# Designing a nanobody against the Fic protein

The target is the bacterial cell filamentation protein Fic, or possibly one domain of it: MYEAVNRSLDIYLEALAGKEQEKVLQKKPVLKIGELAKLVAETVPTIRHWTKAGLLSVANYSPGGYQLYSQDQVVVIKKIRKLQQQDRLTIAEIKKALEKDSQL

The starting nanobody, numbered sequentially along its chain: QVQLQESGGGLVQPGGSLRLSCAASGSIYEILSMGWYRQTPGNQRELVATINFLGSTTYADSLKGRFTISRENAENTVYLQMNSLKPEDTAIYYCKYDLLDISVDLFEYWGQGTQVTVSS

Computed backbone of the complex, before any changes:
């Protein structure tokens, strides 16, 4: 009996967590790669690819060696996606453009 | 919220010129792209021109150098200079902004539209 009620509550909480979880992530000073991916609606492989390509900067590493990103990378990710979708730039072109923009 | 104010439309003779403007105001963190679209009755809106945050421009192929998009960075304003106007340019022109608000969420905003009529 307890298990069915607990399972229903867990399913309910999972269904409600998305937007509230996003609000919490927006306030964290640093984000793990999975948290960043969730916040910006990108996949982890995409974030990893852009980091390796030099488009994104890692702010620090956790004691376990996980990459940590600062909130300013959210803006950079939004710019990368926009440039790819609307202007069809290559990774190299995007990298040069972001350096010229001097964006924070 | 963000508000767009379009101006500059009207009636003009073939071969004439008009300049449209669209100013954005409100809670804006950063403008990523601005553009102009147009629509005739019974058709979908079609792209006219865009300019991104880097100043890079894109134009619909059919316009072939008759239209020029530009922006004024200090005033969050986009312009469309339309030269050598033809009757087929008659349409409602809409400005569009893609921007990040203060929450760094991406939104698109559309103006209410301004009528451009080219007739003899």
């Amino acid at each position: 009996m307890y298990e069915a009620v607990n399972r229903s509550l867990d399913i309910y909480l999972e269904a409600l967590a998305g937007k509230e979880q996003e609000k919490v992530l927006q306030k964290k000073p640093v984000l793990k790669i999975g948290e960043l991916a969730k916040l910006v609606a990108e996949t982890v492989p995409t974030i990893r690819h852009w980091t390796k390509a030099g488009l994104l900067s890692v702010a620090n590493y956790s004691p376990g060696g996980y990459q940590l990103y600062s909130q300013d990378q959210v803006v950079v990710i939004k710019k990368i996606r926009k440039l790819q979708q609307q202007d069809r730039l290559t990774i190299a072109e995007i990298k040069k453009a972001l350096e010229k923009d001097s964006q924070l | 919220q963000v508000q767009l104010q379009e101006s500059g439309g009207g009636l003009v003779q073939p071969g004439g010129s008009l300049r449209l403007s669209c100013a954005a105001s409100g809670s804006i963190y950063e403008i990523l792209s601005m553009g102009w679209y147009r629509q005739t009755p019974g058709n979908q809106r079609e792209l006219v021109a865009t300019i991104n945050f880097l100043g890079s421009t894109t134009y619909a192929d059919s316009l072939k150098g008759r239209f020029t998009i530009s922006r004024e960075n200090a005033e969050n304003t986009v312009y469309l200079q339309m030269n050598s106007l033809k009757p087929e340019d008659t349409a409602i022109y809409y400005c569009k902004y893609d921007l990040l608000d203060i929450s760094v969420d991406l939104f698109e905003y559309w103006g209410q539209g301004t009528q451009v009529t080219v007739s003899s």

All structures and outcomes here come from computer prediction, not from measurement.

## CDR1 and CDR2 at the target's lysines

What happens when the binder's Leu32, in CDR1, changes to Trp? The variant underperforms the starting design, our first reference, in silico. Leucine rests against the target's Lys79 and Lys82, whereas the tryptophan variant has no reliable placement. The large ring may not fit against the lysines' hydrocarbon stems.

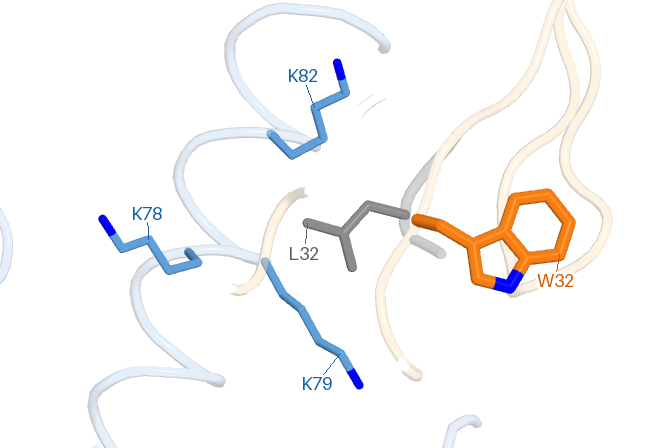
Leu32 to Trp, laid onto the earlier pose, with the old side chain gray, the new one orange and the target's Lys78, Lys79 and Lys82 blue. Each close-up shows one of several predicted models, with close polar atoms joined by dashes; the text follows the consensus of the predictions, so the two can differ.

How do Ser33 to Asp in CDR1 and Leu54 to Val in CDR2 fare together? The modelled interaction gets stronger, and this becomes the reference. Serine hydrogen-bonds to the target's Gln86, while aspartate forms a salt bridge with its Lys82. Valine gives up the target's Leu83, keeps Ala97 and Asp101, and adds a backbone hydrogen bond to Lys100. Either change could account for the gain.

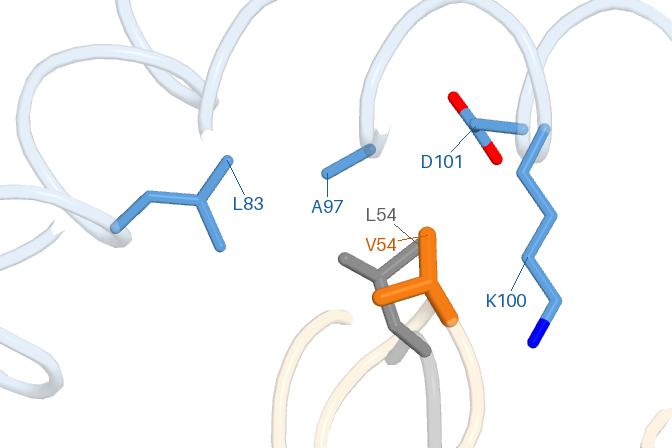
Leu54 to Val beside the target's Leu83, Ala97, Lys100 and Asp101.

What about Thr58 to Asn in CDR2 with Asp98 to Glu in CDR3? The pair is predicted to be harmful. Position 58 makes no lasting contact either way. Glutamate keeps the salt bridge to the target's Lys82 but no longer lies snugly against it, although the binder's Asn52 gains a hydrogen bond to the target's Gln86. The shorter acid may fit better, but its effect is not isolated.

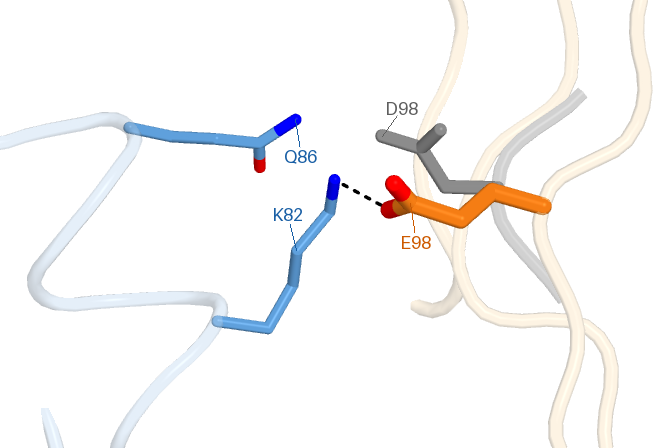
Asp98 to Glu with the target's Lys82 and Gln86.

What does Leu32 to Glu do? The modelled interaction gets much weaker. An acid might seem suited to the target's Lys79 and Lys82, yet leucine's contacts give way to an uncertain pose. Together with the tryptophan result, this suggests a need for a medium-sized, nonpolar side chain.

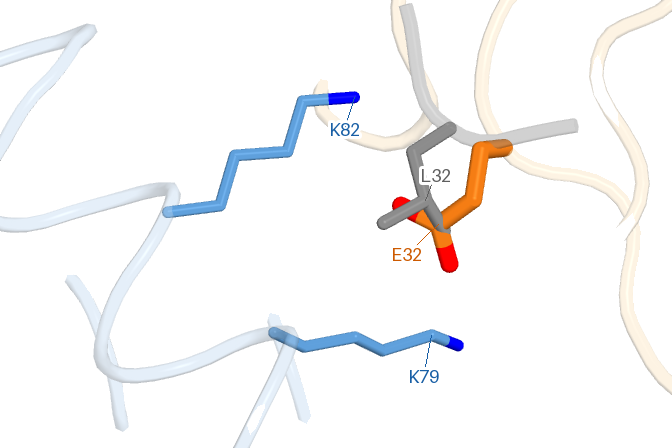
Leu32 to Glu near the target's Lys79 and Lys82.

## CDR3 and the target's helices

How does Val104 to Phe, in CDR3, turn out? It outperforms the reference in silico and replaces it. Valine touches the target's Val74 and Val75; phenylalanine keeps both, reaches Gln71 and adds a backbone hydrogen bond to Lys78. The binder's Leu100 also gains contact with the target's Val75. The ring probably covers this nonpolar patch more fully.

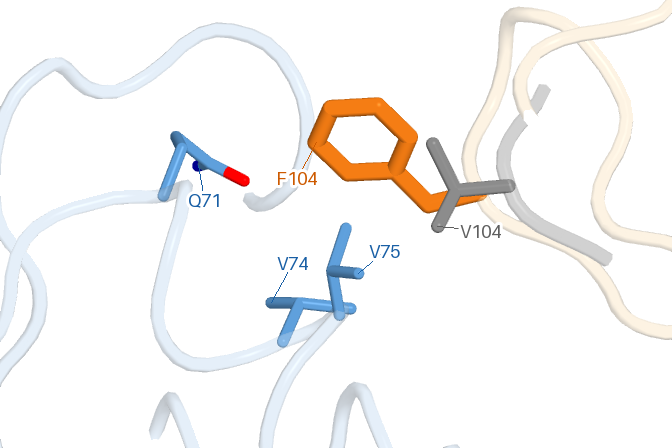
Val104 to Phe with the target's Gln71, Val74 and Val75.

What follows from Ile102 to Glu with Ser103 to Leu, both in CDR3? They are predicted to be helpful, and both are carried forward. The contacts do not explain why: before and after, position 102 has no stable partner and position 103 only grazes the target's Gln26.

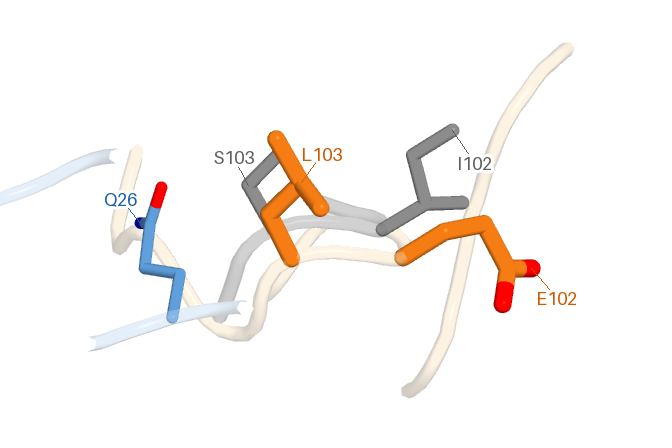
Ser103 to Leu and Ile102 to Glu, with the target's Gln26.

## Around the target's Lys82 and Leu83

What is the effect of Phe53 to Asp in CDR2 with Asp98 to Tyr? The variant badly underperforms in silico. In the reference, Phe53 lies against the target's Lys79, Leu83 and Asp101, and Asp98 pairs with its Lys82. With both the ring and that charge gone, no dependable pose emerges, and either loss could be responsible.

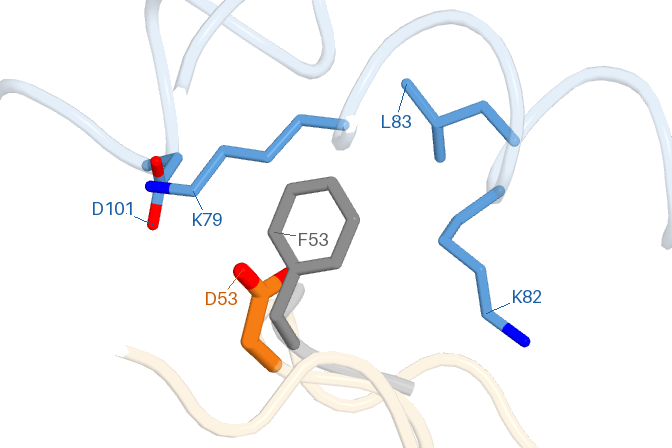
Phe53 to Asp, laid onto the earlier pose, near the target's Lys79, Lys82, Leu83 and Asp101.

And Asp98 to Phe with Glu102 to Ile? This combination is predicted to be very harmful, and its placement is unresolved. Phenylalanine cannot form aspartate's salt bridge to the target's Lys82, a plausible cause. However, the change at position 102, which has no regular target contact, also undoes part of an earlier gain.

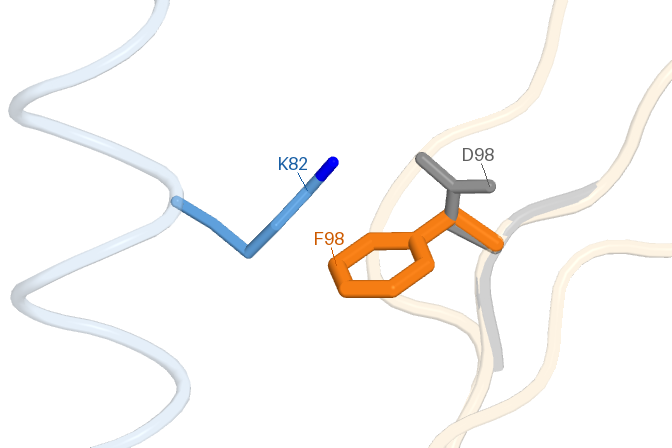
Asp98 to Phe, laid onto the earlier pose, beside the target's Lys82.

What does Leu106 to Met do in CDR3? It is predicted to be harmless, with no clear benefit, so the reference stays. Leucine brushes the target's Lys78 and Lys82, while flexible methionine settles against Lys82. A closer contact need not improve a design.

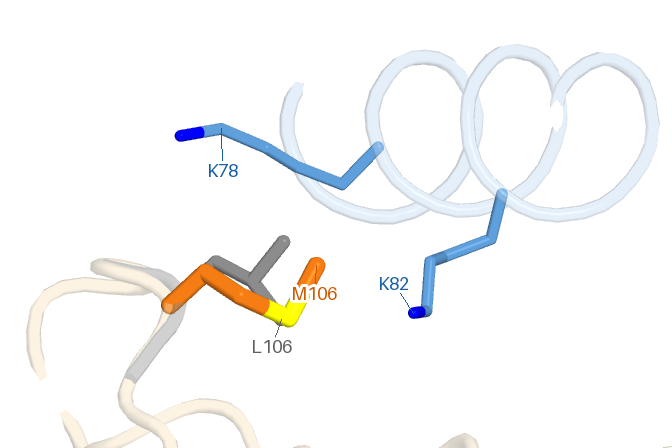
Leu106 to Met with the target's Lys78 and Lys82.

How do Asn52 to Phe and Phe53 to Leu fare in CDR2? The modelled interaction gets far weaker, with no trustworthy pose. Phenylalanine cannot reproduce asparagine's side-chain hydrogen bond to the target's Gln86, and leucine offers its Lys79, Leu83 and Asp101 less surface than a ring. Both may matter.

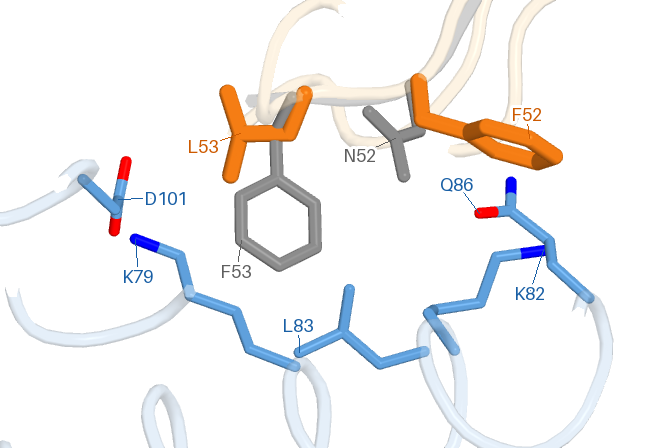
Asn52 to Phe and Phe53 to Leu, laid onto the earlier pose, with the target's Lys79, Leu83, Gln86 and Asp101.

## The Val75 patch and the binder's three loops

What happens with Phe104 to Asn? The change is predicted to be very harmful. Asparagine retains contact with the target's Val74 and Val75 and the backbone bond to Lys78, but loses Gln71. The binder's Tyr29 also comes away from the target's Val75. The backbone bond thus seems insufficient without a large nonpolar side chain.

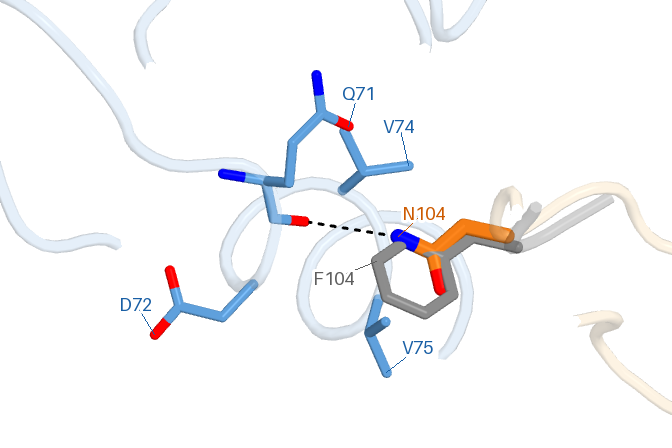
Phe104 to Asn with the target's Gln71, Val74 and Val75.

What of Tyr29 to Asn with Leu32 to Asp, both in CDR1? They underperform by a wide margin in silico, leaving the pose in doubt. Small polar groups replace the ring on the target's Val75 and the leucine on its Lys79 and Lys82. This agrees with the glutamate trial at position 32, though the two changes cannot be separated.

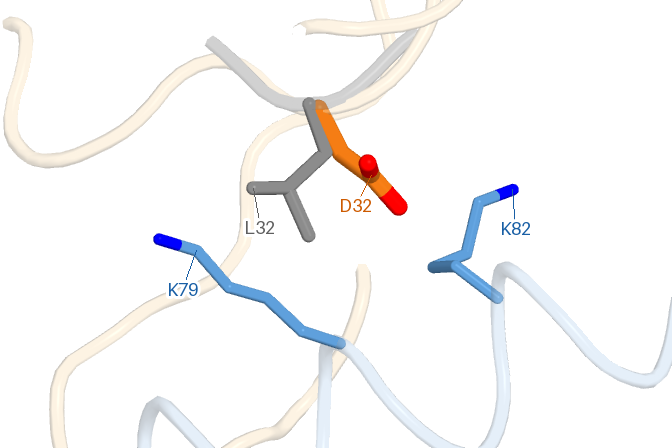
Leu32 to Asp, laid onto the earlier pose, near the target's Lys79 and Lys82.

How does Phe53 to Leu do alongside Val54 to Ala? The modelled interaction weakens sharply, and no convincing placement is found. Both side chains shrink, presumably covering less of the target's surface around Leu83, Ala97 and Asp101. Leu53 has now appeared in two poor variants, but never alone.

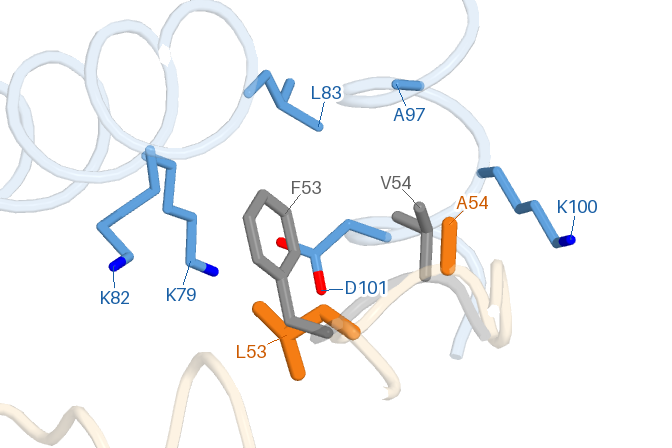
Phe53 to Leu and Val54 to Ala, laid onto the earlier pose, with the target's Leu83, Ala97 and Asp101.

What comes of Tyr29 to Trp with Asn52 to Asp? Together they are predicted to be highly harmful, and the pose is unreliable. Tryptophan may be too bulky where tyrosine meets the target's Val75. Aspartate adds charge and lacks the amide that could donate a hydrogen bond to the target's Gln86. Neither explanation is tested separately.

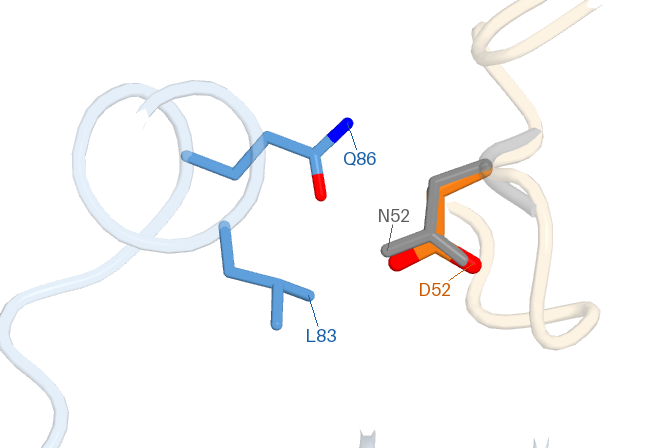
Asn52 to Asp, laid onto the earlier pose, beside the target's Leu83 and Gln86.

What results from Asp33 to Val with Phe104 to Val? The variant falls far short of the reference in silico. Val33 still touches the target's Lys82 and Gln86, but without aspartate's salt bridge and hydrogen bond. Val104 loses the target's Gln71 and the bond to Lys78, and the binder's Leu100 leaves the target's Val75. The earlier single change at position 104 suggests that losing the ring explains at least part of this.

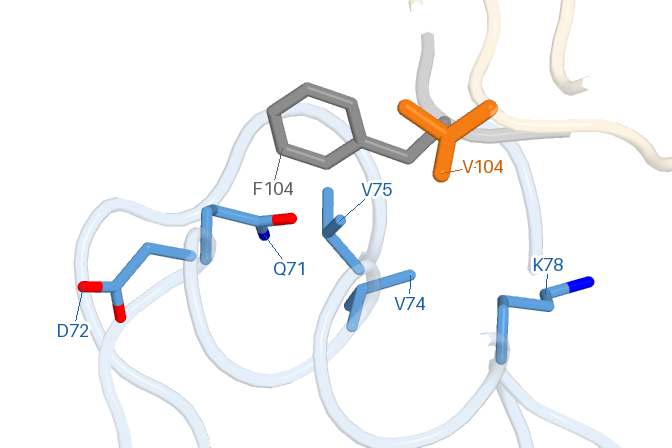
Phe104 to Val with the target's Gln71, Val74, Val75 and Lys78.

What does Phe53 to Ser do alone? The modelled interaction gets much weaker, and the binder has no well-defined position. Small, polar serine probably cannot replace the ring's broad contact with the target's Lys79, Leu83 and Asp101. This trial isolates the importance of position 53.

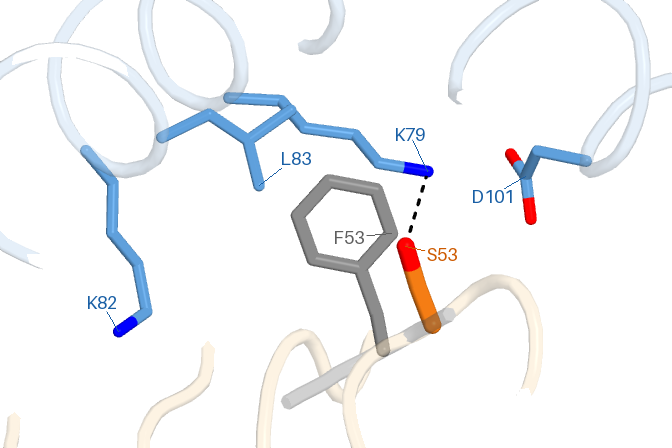
Phe53 to Ser near the target's Lys79, Leu83 and Asp101.

How does Leu32 to Pro fare? It is predicted to be severely harmful. The binder adopts a different pose, in which proline has no consistent target contact. It likely lacks leucine's reach toward the target's Lys79 and Lys82, and may also distort the loop.

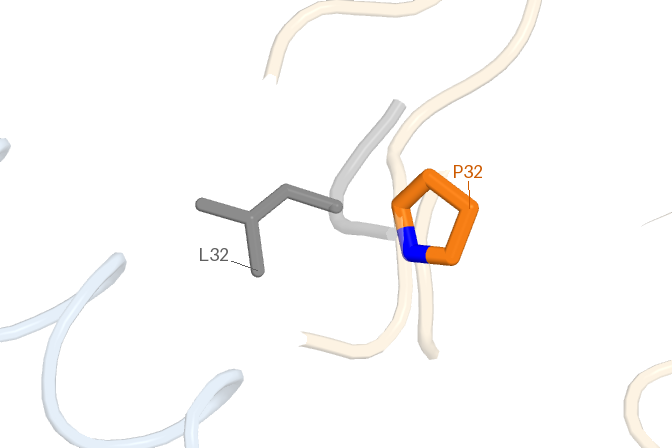
Leu32 to Pro, with the old binder laid onto the new pose and no target residue close enough to draw.

## CDR3 and the interface rim

What happens when Leu99 changes to Ala in CDR3? The modelled interaction is essentially unchanged, and the reference stays. Neither side chain contacts the target persistently, which may explain the tolerance, although the binder's Leu106 now rests on the target's Lys82.

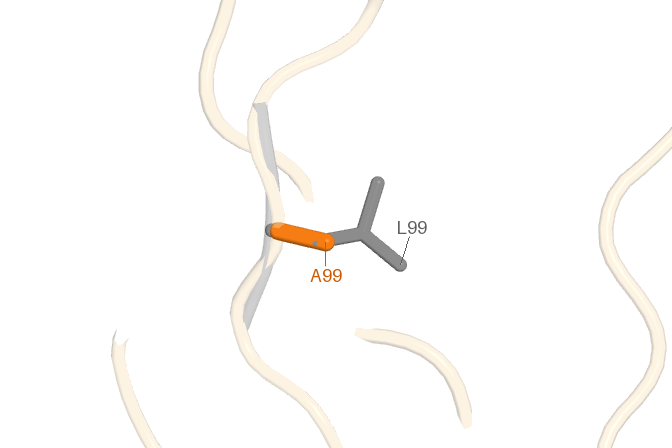
Leu99 to Ala, with no target residue close enough to draw.

And Leu103 to Phe with Asp105 to Ser? The pair is predicted to be harmless but no improvement, and is not kept. Position 103 still only skims the target's Gln26. Serine removes aspartate's like-charge approach to the target's Glu22 but also its hydrogen bond to Gln26, leaving faint contact with these and Lys78. The effects may cancel.

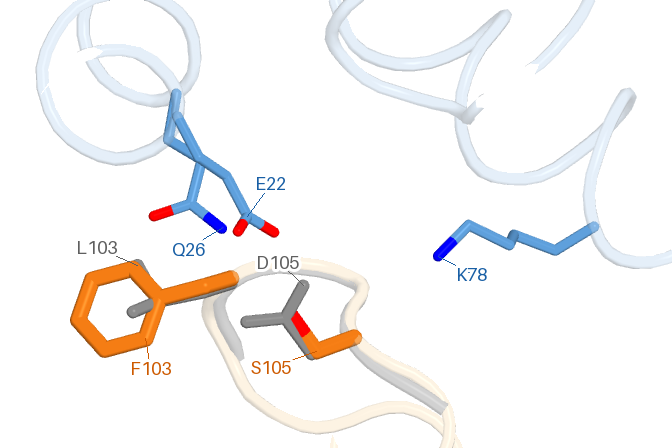
Asp105 to Ser and Leu103 to Phe with the target's Glu22, Gln26 and Lys78.

## The whole interface

The best design combines Ser33 to Asp, Leu54 to Val, Ile102 to Glu, Ser103 to Leu and Val104 to Phe. It far outperforms the start in silico, with a moderately confident predicted interface.

Its sequence is: QVQLQESGGGLVQPGGSLRLSCAASGSIYEILDMGWYRQTPGNQRELVATINFVGSTTYADSLKGRFTISRENAENTVYLQMNSLKPEDTAIYYCKYDLLDELFDLFEYWGQGTQVTVSS

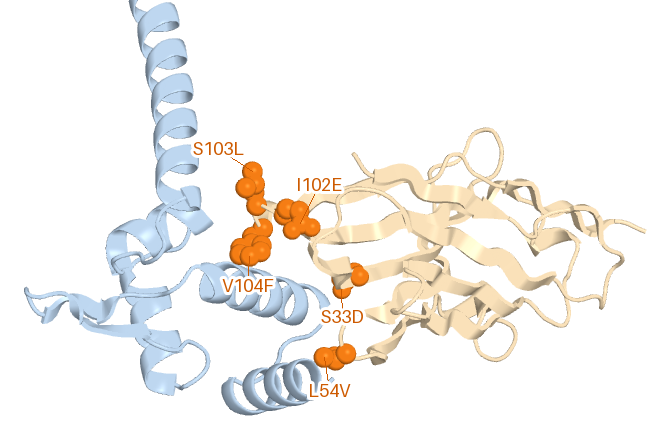
The final complex, with the target pale blue, the binder pale orange and side chains that differ from the start as orange spheres.

The predictions favor nonpolar coverage of the target's helices, most clearly through three binder residues: a medium-sized Leu32 against the target's Lys79 and Lys82, an aromatic Phe53 over its Leu83, and an aromatic Phe104 on its Val74 and Val75. With support only from paired changes, they also favor the binder's short acids Asp33 and Asp98 beside the target's Lys82, along with binder residues Tyr29, Asn52 and Val54. Binder positions 99, 103, 105 and 106 appear more tolerant. The predictions argue against charge, extra bulk or proline at position 32, small polar side chains at 53 or 104, and removing the acids that face the target's Lys82.